# Fitting a nanobody to a Salarchaeum DUF371 protein

How does a binder grip a surface where charged side chains lie beside small nonpolar ones? Burying nonpolar groups pays, but stripping water from polar groups costs energy unless they find new partners. The strands and loops of this site, on a DUF371 domain-containing protein from Salarchaeum, pose that problem.

Target sequence: MEEVVHARGHENVSAEHASTFEVTTDDYLTPAGDCILAIDADRAPSDFSREFVDACQDTDSTITVVLETPDERVTITGSGHPDLAFENQRGHVGRTSTYVDDRTIMVDADAAAADLPRDFVTSLADGAPLTMALRVE

Starting nanobody: QVQLQESGGGLVQSGGSLRLSCAASRNISIFHYMGWYRQAPGNQRELVASISIKGYTYYVDSVKGRFTISRDIAENTVYLQMNSLNPEDTAVYYCKGTEYSDGEFYDYWGKGTQVTVSS

Structure prediction before any mutation:
């Protein structure tokens, strides 16, 4: 089961948040948004298919996020959770914890924004487009 | 199973212009990214410019303001307009397409076209 989101970086991307990463439909980013990797996402969690959402609502599910810019790919792996609602209309948040709100797309993630390669983050800060591909197994 | 063919390379004097074309054997709307890379002798292949499936363009600093990437979806072709060329732009230029299918990213490369800028 797969979902794909297209977004772009922004000059204020810092990716310094230690426990989360985020991709947002917002068309702006201030320096305070230190978990946000990309803006202008073409889809929100609420746009995902019911079949995909149902598959994510299980702690035994593995959720894989691939973040791709034109020159680099990064993979983040985590878990599903029964409380993943996929009802948020703005942001996709991956979490290294097990906390769930309506933005949360995965828990127990093996990386947060601060863990991403700095060359990857620099590309996003230069405005590189980002593809976020989600897979649940 | 996708073929990419570059054309438009050649010899040009410093300050001149060239337009590269990359023709695809299949619909280019399948590519999440298409782009141009270049490789000078003794160097690694480097990104020059990219265009995403949403039409977002991206350029490395050394070509910003001089090069323009574009595409014609109906003709399955990606272009690189290169203006204000200097000898440091001399390289083999490669077209790349990246597809996401069945949970995997696939890269397709053309065979390259030589660009030579003389002083």

Every structure and binding outcome here is computed, not measured. Numbering is sequential along each chain, rather than by an antibody scheme. Substitutions are always in the binder, and each variant is compared with the template, the best design so far.

## Tyr100→Lys

Problem: Is Tyr100→Lys predicted to make this binder stickier to the target?

Solution: No, it is predicted to be far less sticky. In CDR3, Tyr100 rests against target Glu2, Val4 and Ala133. The variant finds no reliable binding position, suggesting that a flexible, charged chain cannot replace the ring on this partly nonpolar patch.

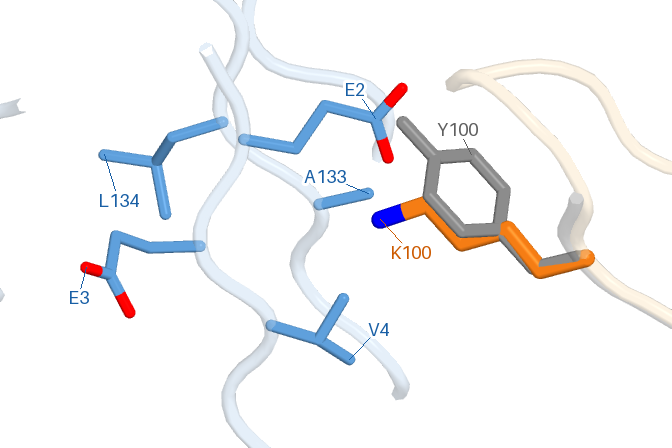
Tyr100→Lys is overlaid on the template's pose near target Glu2, Val4 and Ala133, with the old side chain gray, the new orange and target residues blue. Dashes in these pictures mark polar contacts in a single prediction; the description keeps to bonds found in a majority of the models.

## Ser50→Met, Lys54→Tyr and Phe105→Asn

Problem: Would this variant be predicted to bind more weakly than the template, or more strongly?

Solution: Far more weakly, the prediction says. In the template's CDR2, Ser50 touches target Pro70, and Lys54 forms a salt bridge with target Asp42. In CDR3, Phe105 covers target Val66, Glu68, Arg73, Thr131 and Ala133. No dependable complex emerges, and the three substitutions cannot be judged separately.

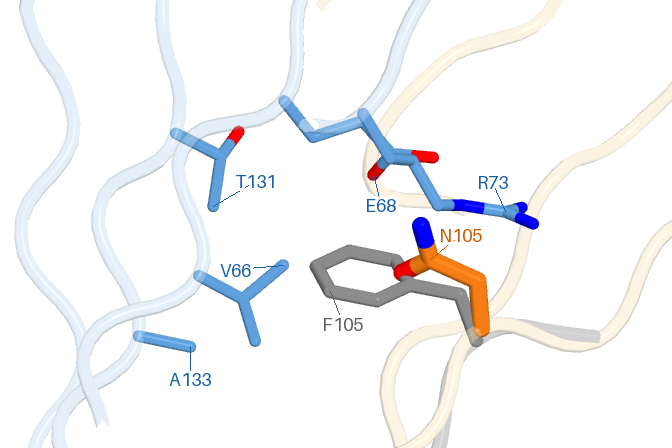
Phe105→Asn is overlaid on the template's pose near target Val66, Glu68 and Arg73.

## Lys54→Arg, Tyr56→Gln and Phe105→Leu

Problem: What do these substitutions do to the computed strength of the complex?

Solution: They are predicted to weaken it greatly, leaving its arrangement uncertain. Arginine keeps the charge, but two rings disappear: Phe105, and CDR2's Tyr56, which lies against target Arg8. Losing flat packing surface may be the cause.

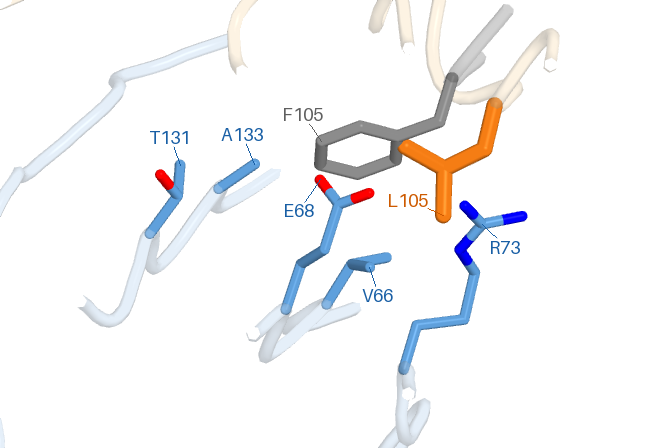
Phe105→Leu is shown with target Val66, Glu68 and Arg73.

## Tyr56→Trp, Ser101→Trp and Asp102→Ser

Problem: Is this variant expected to bind less well than the template?

Solution: No; better binding is expected, and it becomes the template. Where Tyr56 meets only target Arg8, the larger Trp56 also reaches target His6, Ala7, Asp40 and Pro129. In CDR3, position 101 has no lasting contact before or after, while Ser102 turns a glancing contact with target Arg135 into a backbone hydrogen bond. Broader packing plausibly helps, though no substitution is isolated.

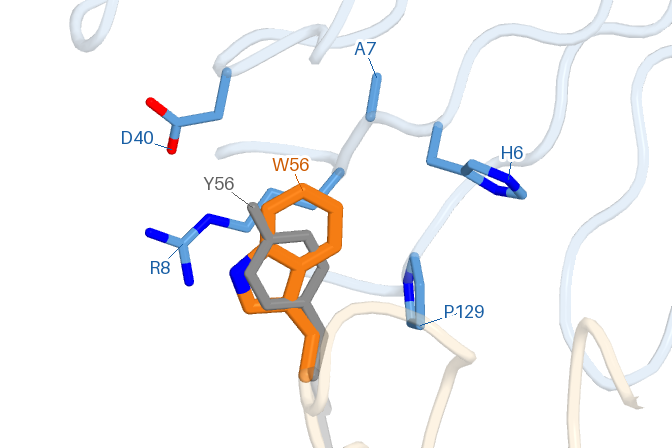
Tyr56→Trp is shown with target His6, Arg8 and Pro129.

## Ser52→Tyr

Problem: Does Ser52→Tyr make the modelled binder stickier?

Solution: No, it is predicted to be about equally sticky, so the template stays. This CDR2 position keeps target Pro129 and adds target Pro70. Binder His32 gains a hydrogen bond to target Glu68, but binder Tyr33 loses hold of target Glu68 and Thr69. Gains and losses seem to cancel.

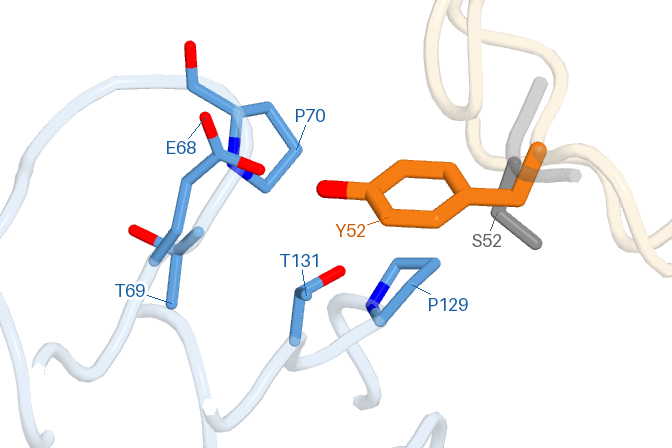
Ser52→Tyr is shown with target Pro70 and Pro129.

## Ser50→Thr and Lys54→Arg

Problem: Would this variant be expected to bind more weakly or more strongly?

Solution: More weakly, by prediction. Thr50 still touches target Pro70, and Arg54 keeps target His6 and the salt bridge to target Asp42. Binder Trp56 slips off target Pro129, but the contacts offer no clear explanation.

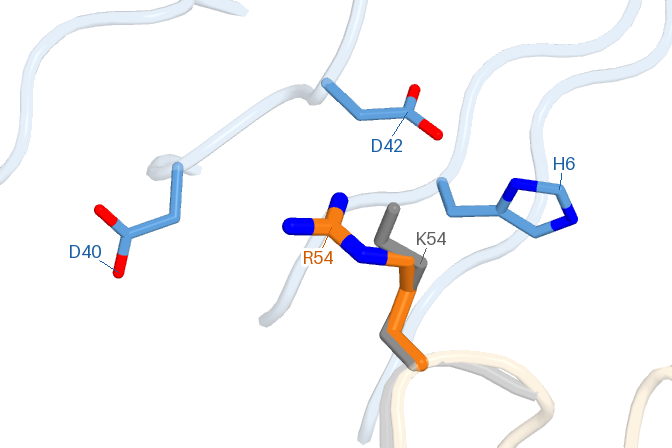
Lys54→Arg is shown with target His6, Asp40 and Asp42.

## Tyr58→Pro

Problem: What does Tyr58→Pro do to the modelled strength of the complex?

Solution: It is predicted to weaken it sharply, with no convincing fit. In CDR2, Tyr58 hydrogen-bonds to target Asp126 and lies along the target from there to Pro129. Proline removes the aromatic ring and hydroxyl, and may also distort the binder's backbone.

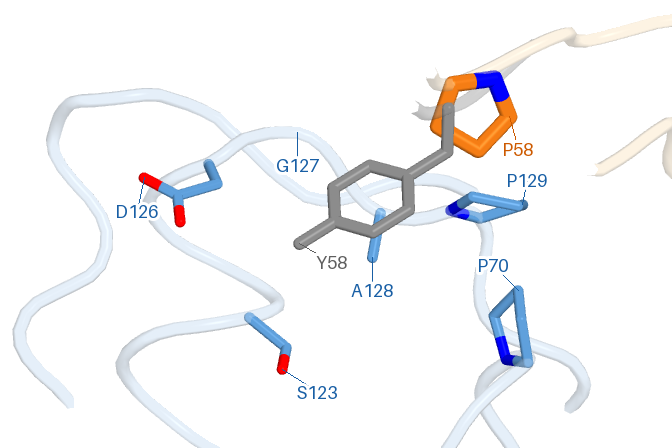
Tyr58→Pro is shown with target Asp126, Gly127, Ala128 and Pro129.

## Tyr100→Lys on the current template

Problem: Is the Tyr100→Lys variant expected to bind less well than this template?

Solution: Yes, much weaker binding is predicted, again without a reliable placement. Lysine could in principle pair with target Glu2, but that apparently cannot repay the lost packing on target Val4 and Ala133.

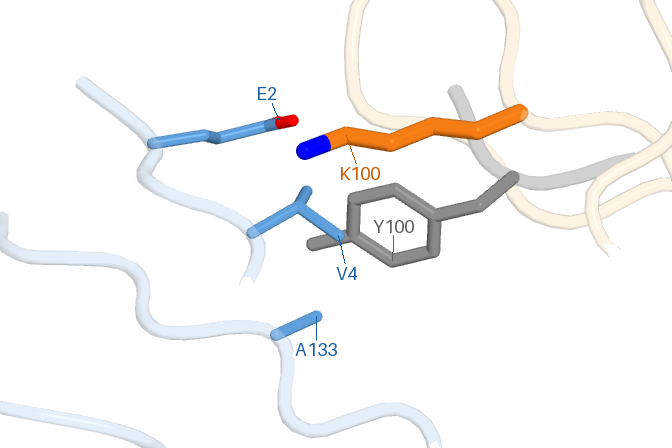
Tyr100→Lys is overlaid on the template's pose near target Glu2, Val4 and Ala133.

## Lys54→His, Trp56→Thr and Gly103→Asn

Problem: Are these substitutions predicted to make the binder stickier?

Solution: No, far less sticky in the prediction, which settles on no clear complex. Histidine is usually uncharged and a poor partner for target Asp42, while threonine is too small to span Trp56's patch. Asparagine may hinder CDR3's Gly103 backbone bond to target Glu2. Any of these could contribute.

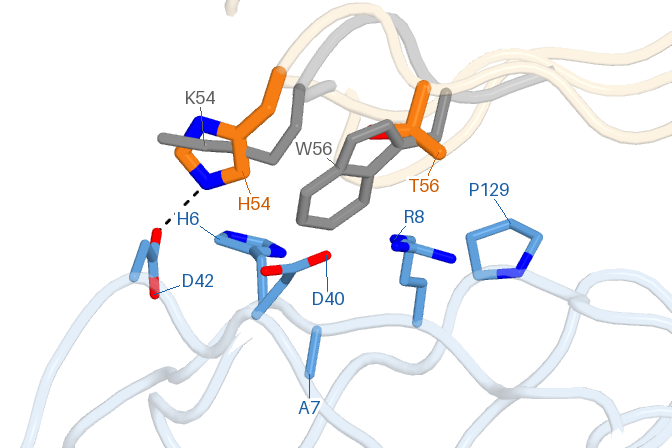
Trp56→Thr and Lys54→His are shown with target His6, Arg8 and Asp42.

## Tyr58→Ser and Thr98→Gln

Problem: Would this variant be expected to bind more weakly or more strongly?

Solution: Much more weakly, it is predicted, with no trustworthy fit. Thr98, in CDR3, only grazes target Glu68. Serine keeps a hydroxyl at 58 but cannot cover target Asp126 through Pro129, making the missing ring the likelier cause.

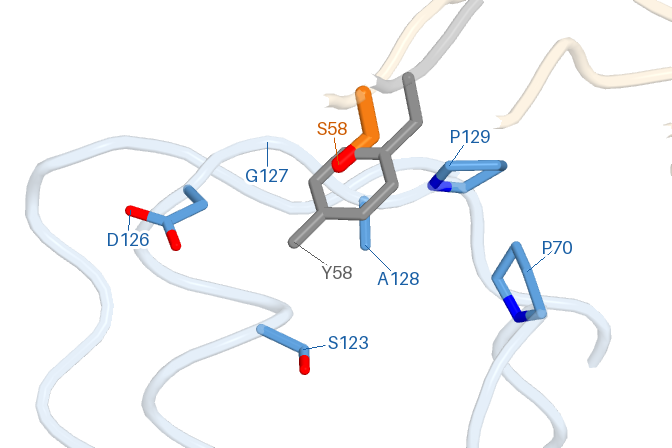
Tyr58→Ser is shown with target Asp126, Gly127, Ala128 and Pro129.

## Tyr33→Phe

Problem: What does Tyr33→Phe do to the computed strength of the complex?

Solution: It is predicted to strengthen it, and this variant becomes the template. In CDR1, Tyr33 hydrogen-bonds to the target backbone at Glu68, Pro129 and Thr131. Phenylalanine gives up those bonds, keeps the packing and adds target Leu130, while framework Leu47 gains target Pro70. Perhaps the hydroxyl's bonds do not repay the cost of burying it.

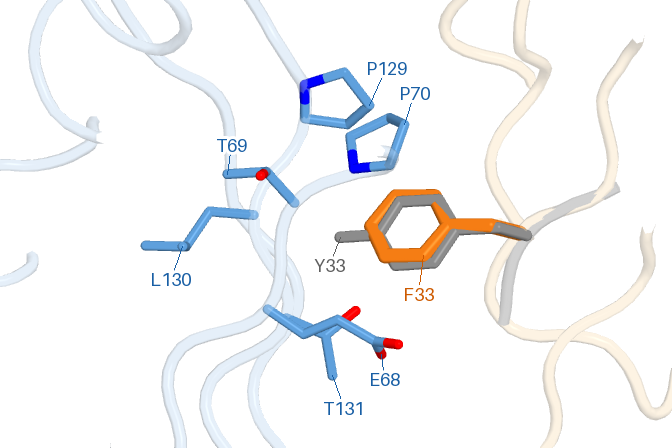
Tyr33→Phe is shown with target Glu68, Pro70, Leu130 and Thr131.

## Phe33→Tyr, Lys54→Pro and Ser102→Gly

Problem: Is this variant predicted to bind less well than the template?

Solution: Yes, far weaker binding is expected. Tyr33 regains its hydrogen bonds but loses target Leu130. Pro54 keeps target His6 but forfeits the salt bridge to target Asp42. Gly102's new backbone bond to target Glu2 apparently cannot compensate.

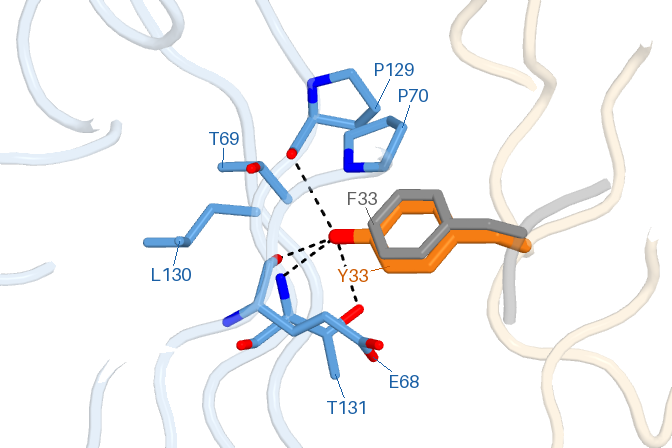
Phe33→Tyr is shown with target Glu68, Pro70, Leu130 and Thr131.

## His32→Glu and Glu99→Arg

Problem: Do these substitutions make the modelled binder stickier?

Solution: Yes, it is predicted to be stickier, and both are carried forward. In CDR1, His32 simply touches target His6 and Thr131, whereas Glu32 hydrogen-bonds to both. Binder Tyr100 also gains a hydrogen bond to target Glu2. Position 99 in CDR3 makes no lasting contact either way, but its new positive charge may suit this acidic target, so credit remains uncertain.

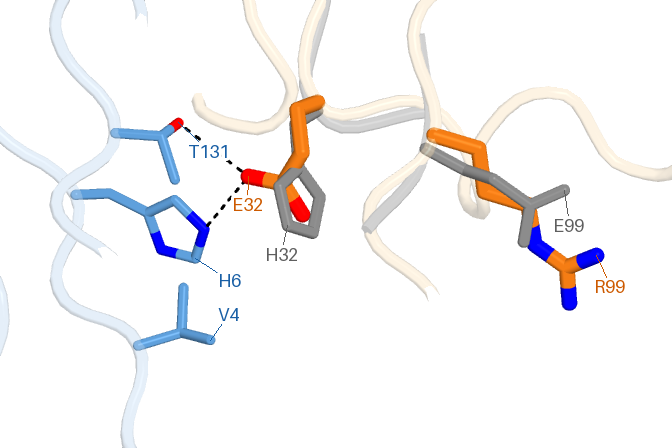
His32→Glu and Glu99→Arg are shown with target Val4, His6 and Thr131.

## Phe33→Tyr, Gly103→Leu and Phe105→Asn

Problem: Would this variant be expected to bind more weakly or more strongly?

Solution: Far more weakly, according to the prediction. Tyr33 again loses target Leu130, and Leu103 trades backbone bonds to target Glu2 and Arg135 for packing. Asn105 hydrogen-bonds to target Glu68 and Arg73 but leaves target Val66, Thr131 and Ala133. The new polar bonds seem a poor exchange.

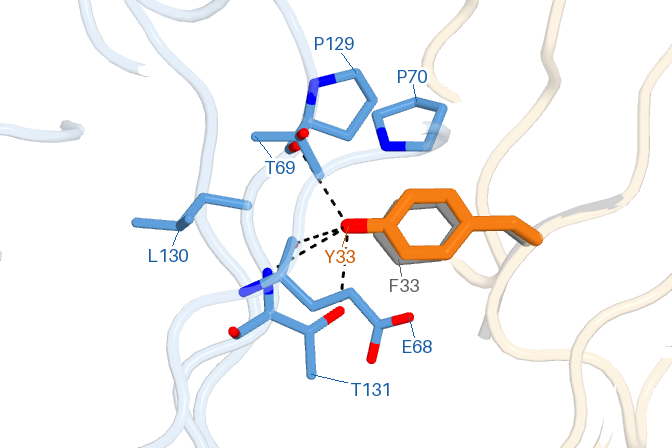
Phe33→Tyr is shown with target Glu68, Pro70, Leu130 and Thr131.

## Phe105→Val

Problem: What does Phe105→Val do to the modelled strength of the complex?

Solution: It is predicted to weaken it greatly. Of the ring's partners, valine retains only target Arg73. Binder Tyr100 shifts toward target Glu68 and Thr131, abandoning target Glu2. Being nonpolar appears insufficient here without phenylalanine's breadth.

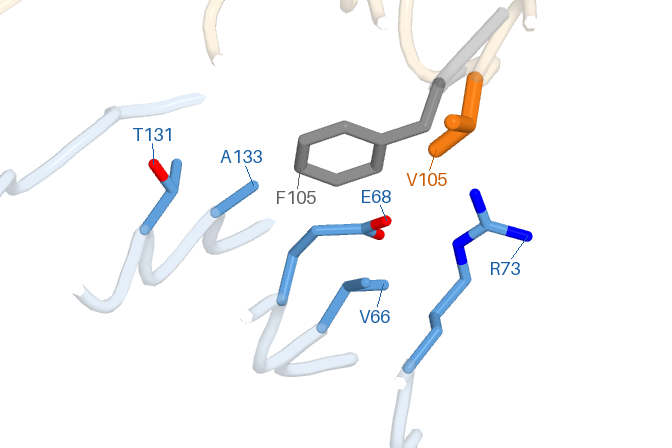
Phe105→Val is shown with target Val66, Glu68, Arg73 and Ala133.

## Phe33→Tyr, Trp56→Tyr and Arg99→Asp

Problem: Is this variant expected to bind less well than the template?

Solution: Yes, weaker binding is predicted. Tyr33 gives up target Leu130, and Tyr56 keeps only target Arg8 and Pro129. Asp99, like Arg99, has no steady partner. Reduced packing and added negative charge could both contribute.

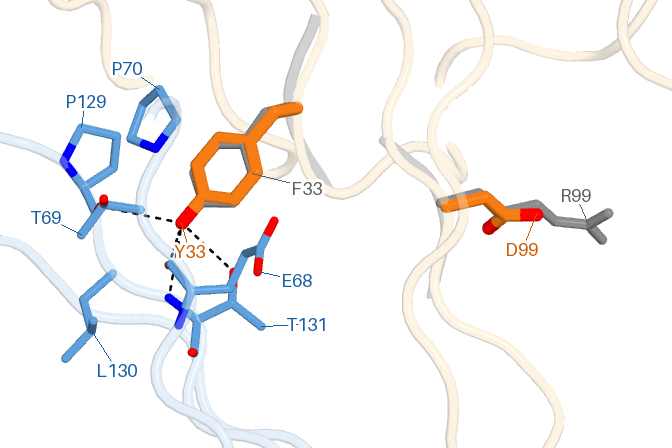
Phe33→Tyr and Arg99→Asp are shown with target Glu68, Pro70 and Leu130.

## The resulting design

The best design carries His32→Glu, Tyr33→Phe, Tyr56→Trp, Glu99→Arg, Ser101→Trp and Asp102→Ser. It is predicted to bind far better than the starting nanobody, with a confidently modelled interface.

Final sequence: QVQLQESGGGLVQSGGSLRLSCAASRNISIFEFMGWYRQAPGNQRELVASISIKGWTYYVDSVKGRFTISRDIAENTVYLQMNSLNPEDTAVYYCKGTRYWSGEFYDYWGKGTQVTVSS

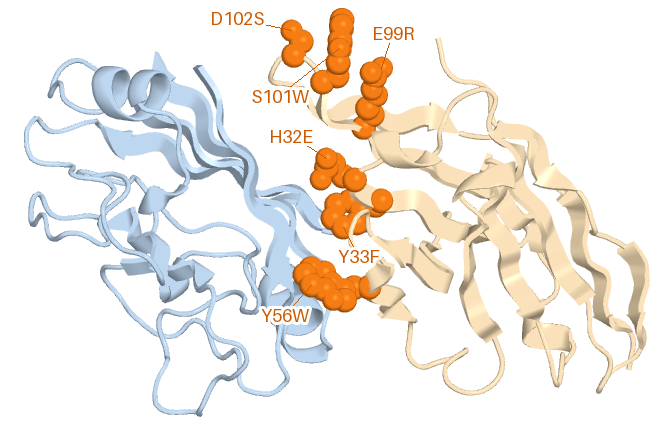
The final complex shows the target in pale blue, the binder in pale orange and side chains differing from the start as orange spheres.

## What this target wants

The predictions favor broad aromatic side chains at the binder's main contacts: Phe33 against target Pro70 and Leu130, Tyr58 along target Asp126 through Pro129, Tyr100 over target Val4 and Ala133, and Phe105 across target Val66 and Arg73. Trp56 beside target His6 and Arg8 also looks favorable, though it is never tested alone.

Around these rings, the favored design places polar partners: Glu32 for target His6 and Thr131, Lys54 for target Asp42, and the Gly103 backbone for target Glu2 and Arg135. Binder Glu104 and Asp107 form salt bridges with target Arg135 and Arg73, respectively.

The predictions discourage a hydroxyl on the ring at 33, proline at 58, lysine at 100 and a smaller side chain at 105. Extra hydrogen bonds do not appear to make up for lost ring packing.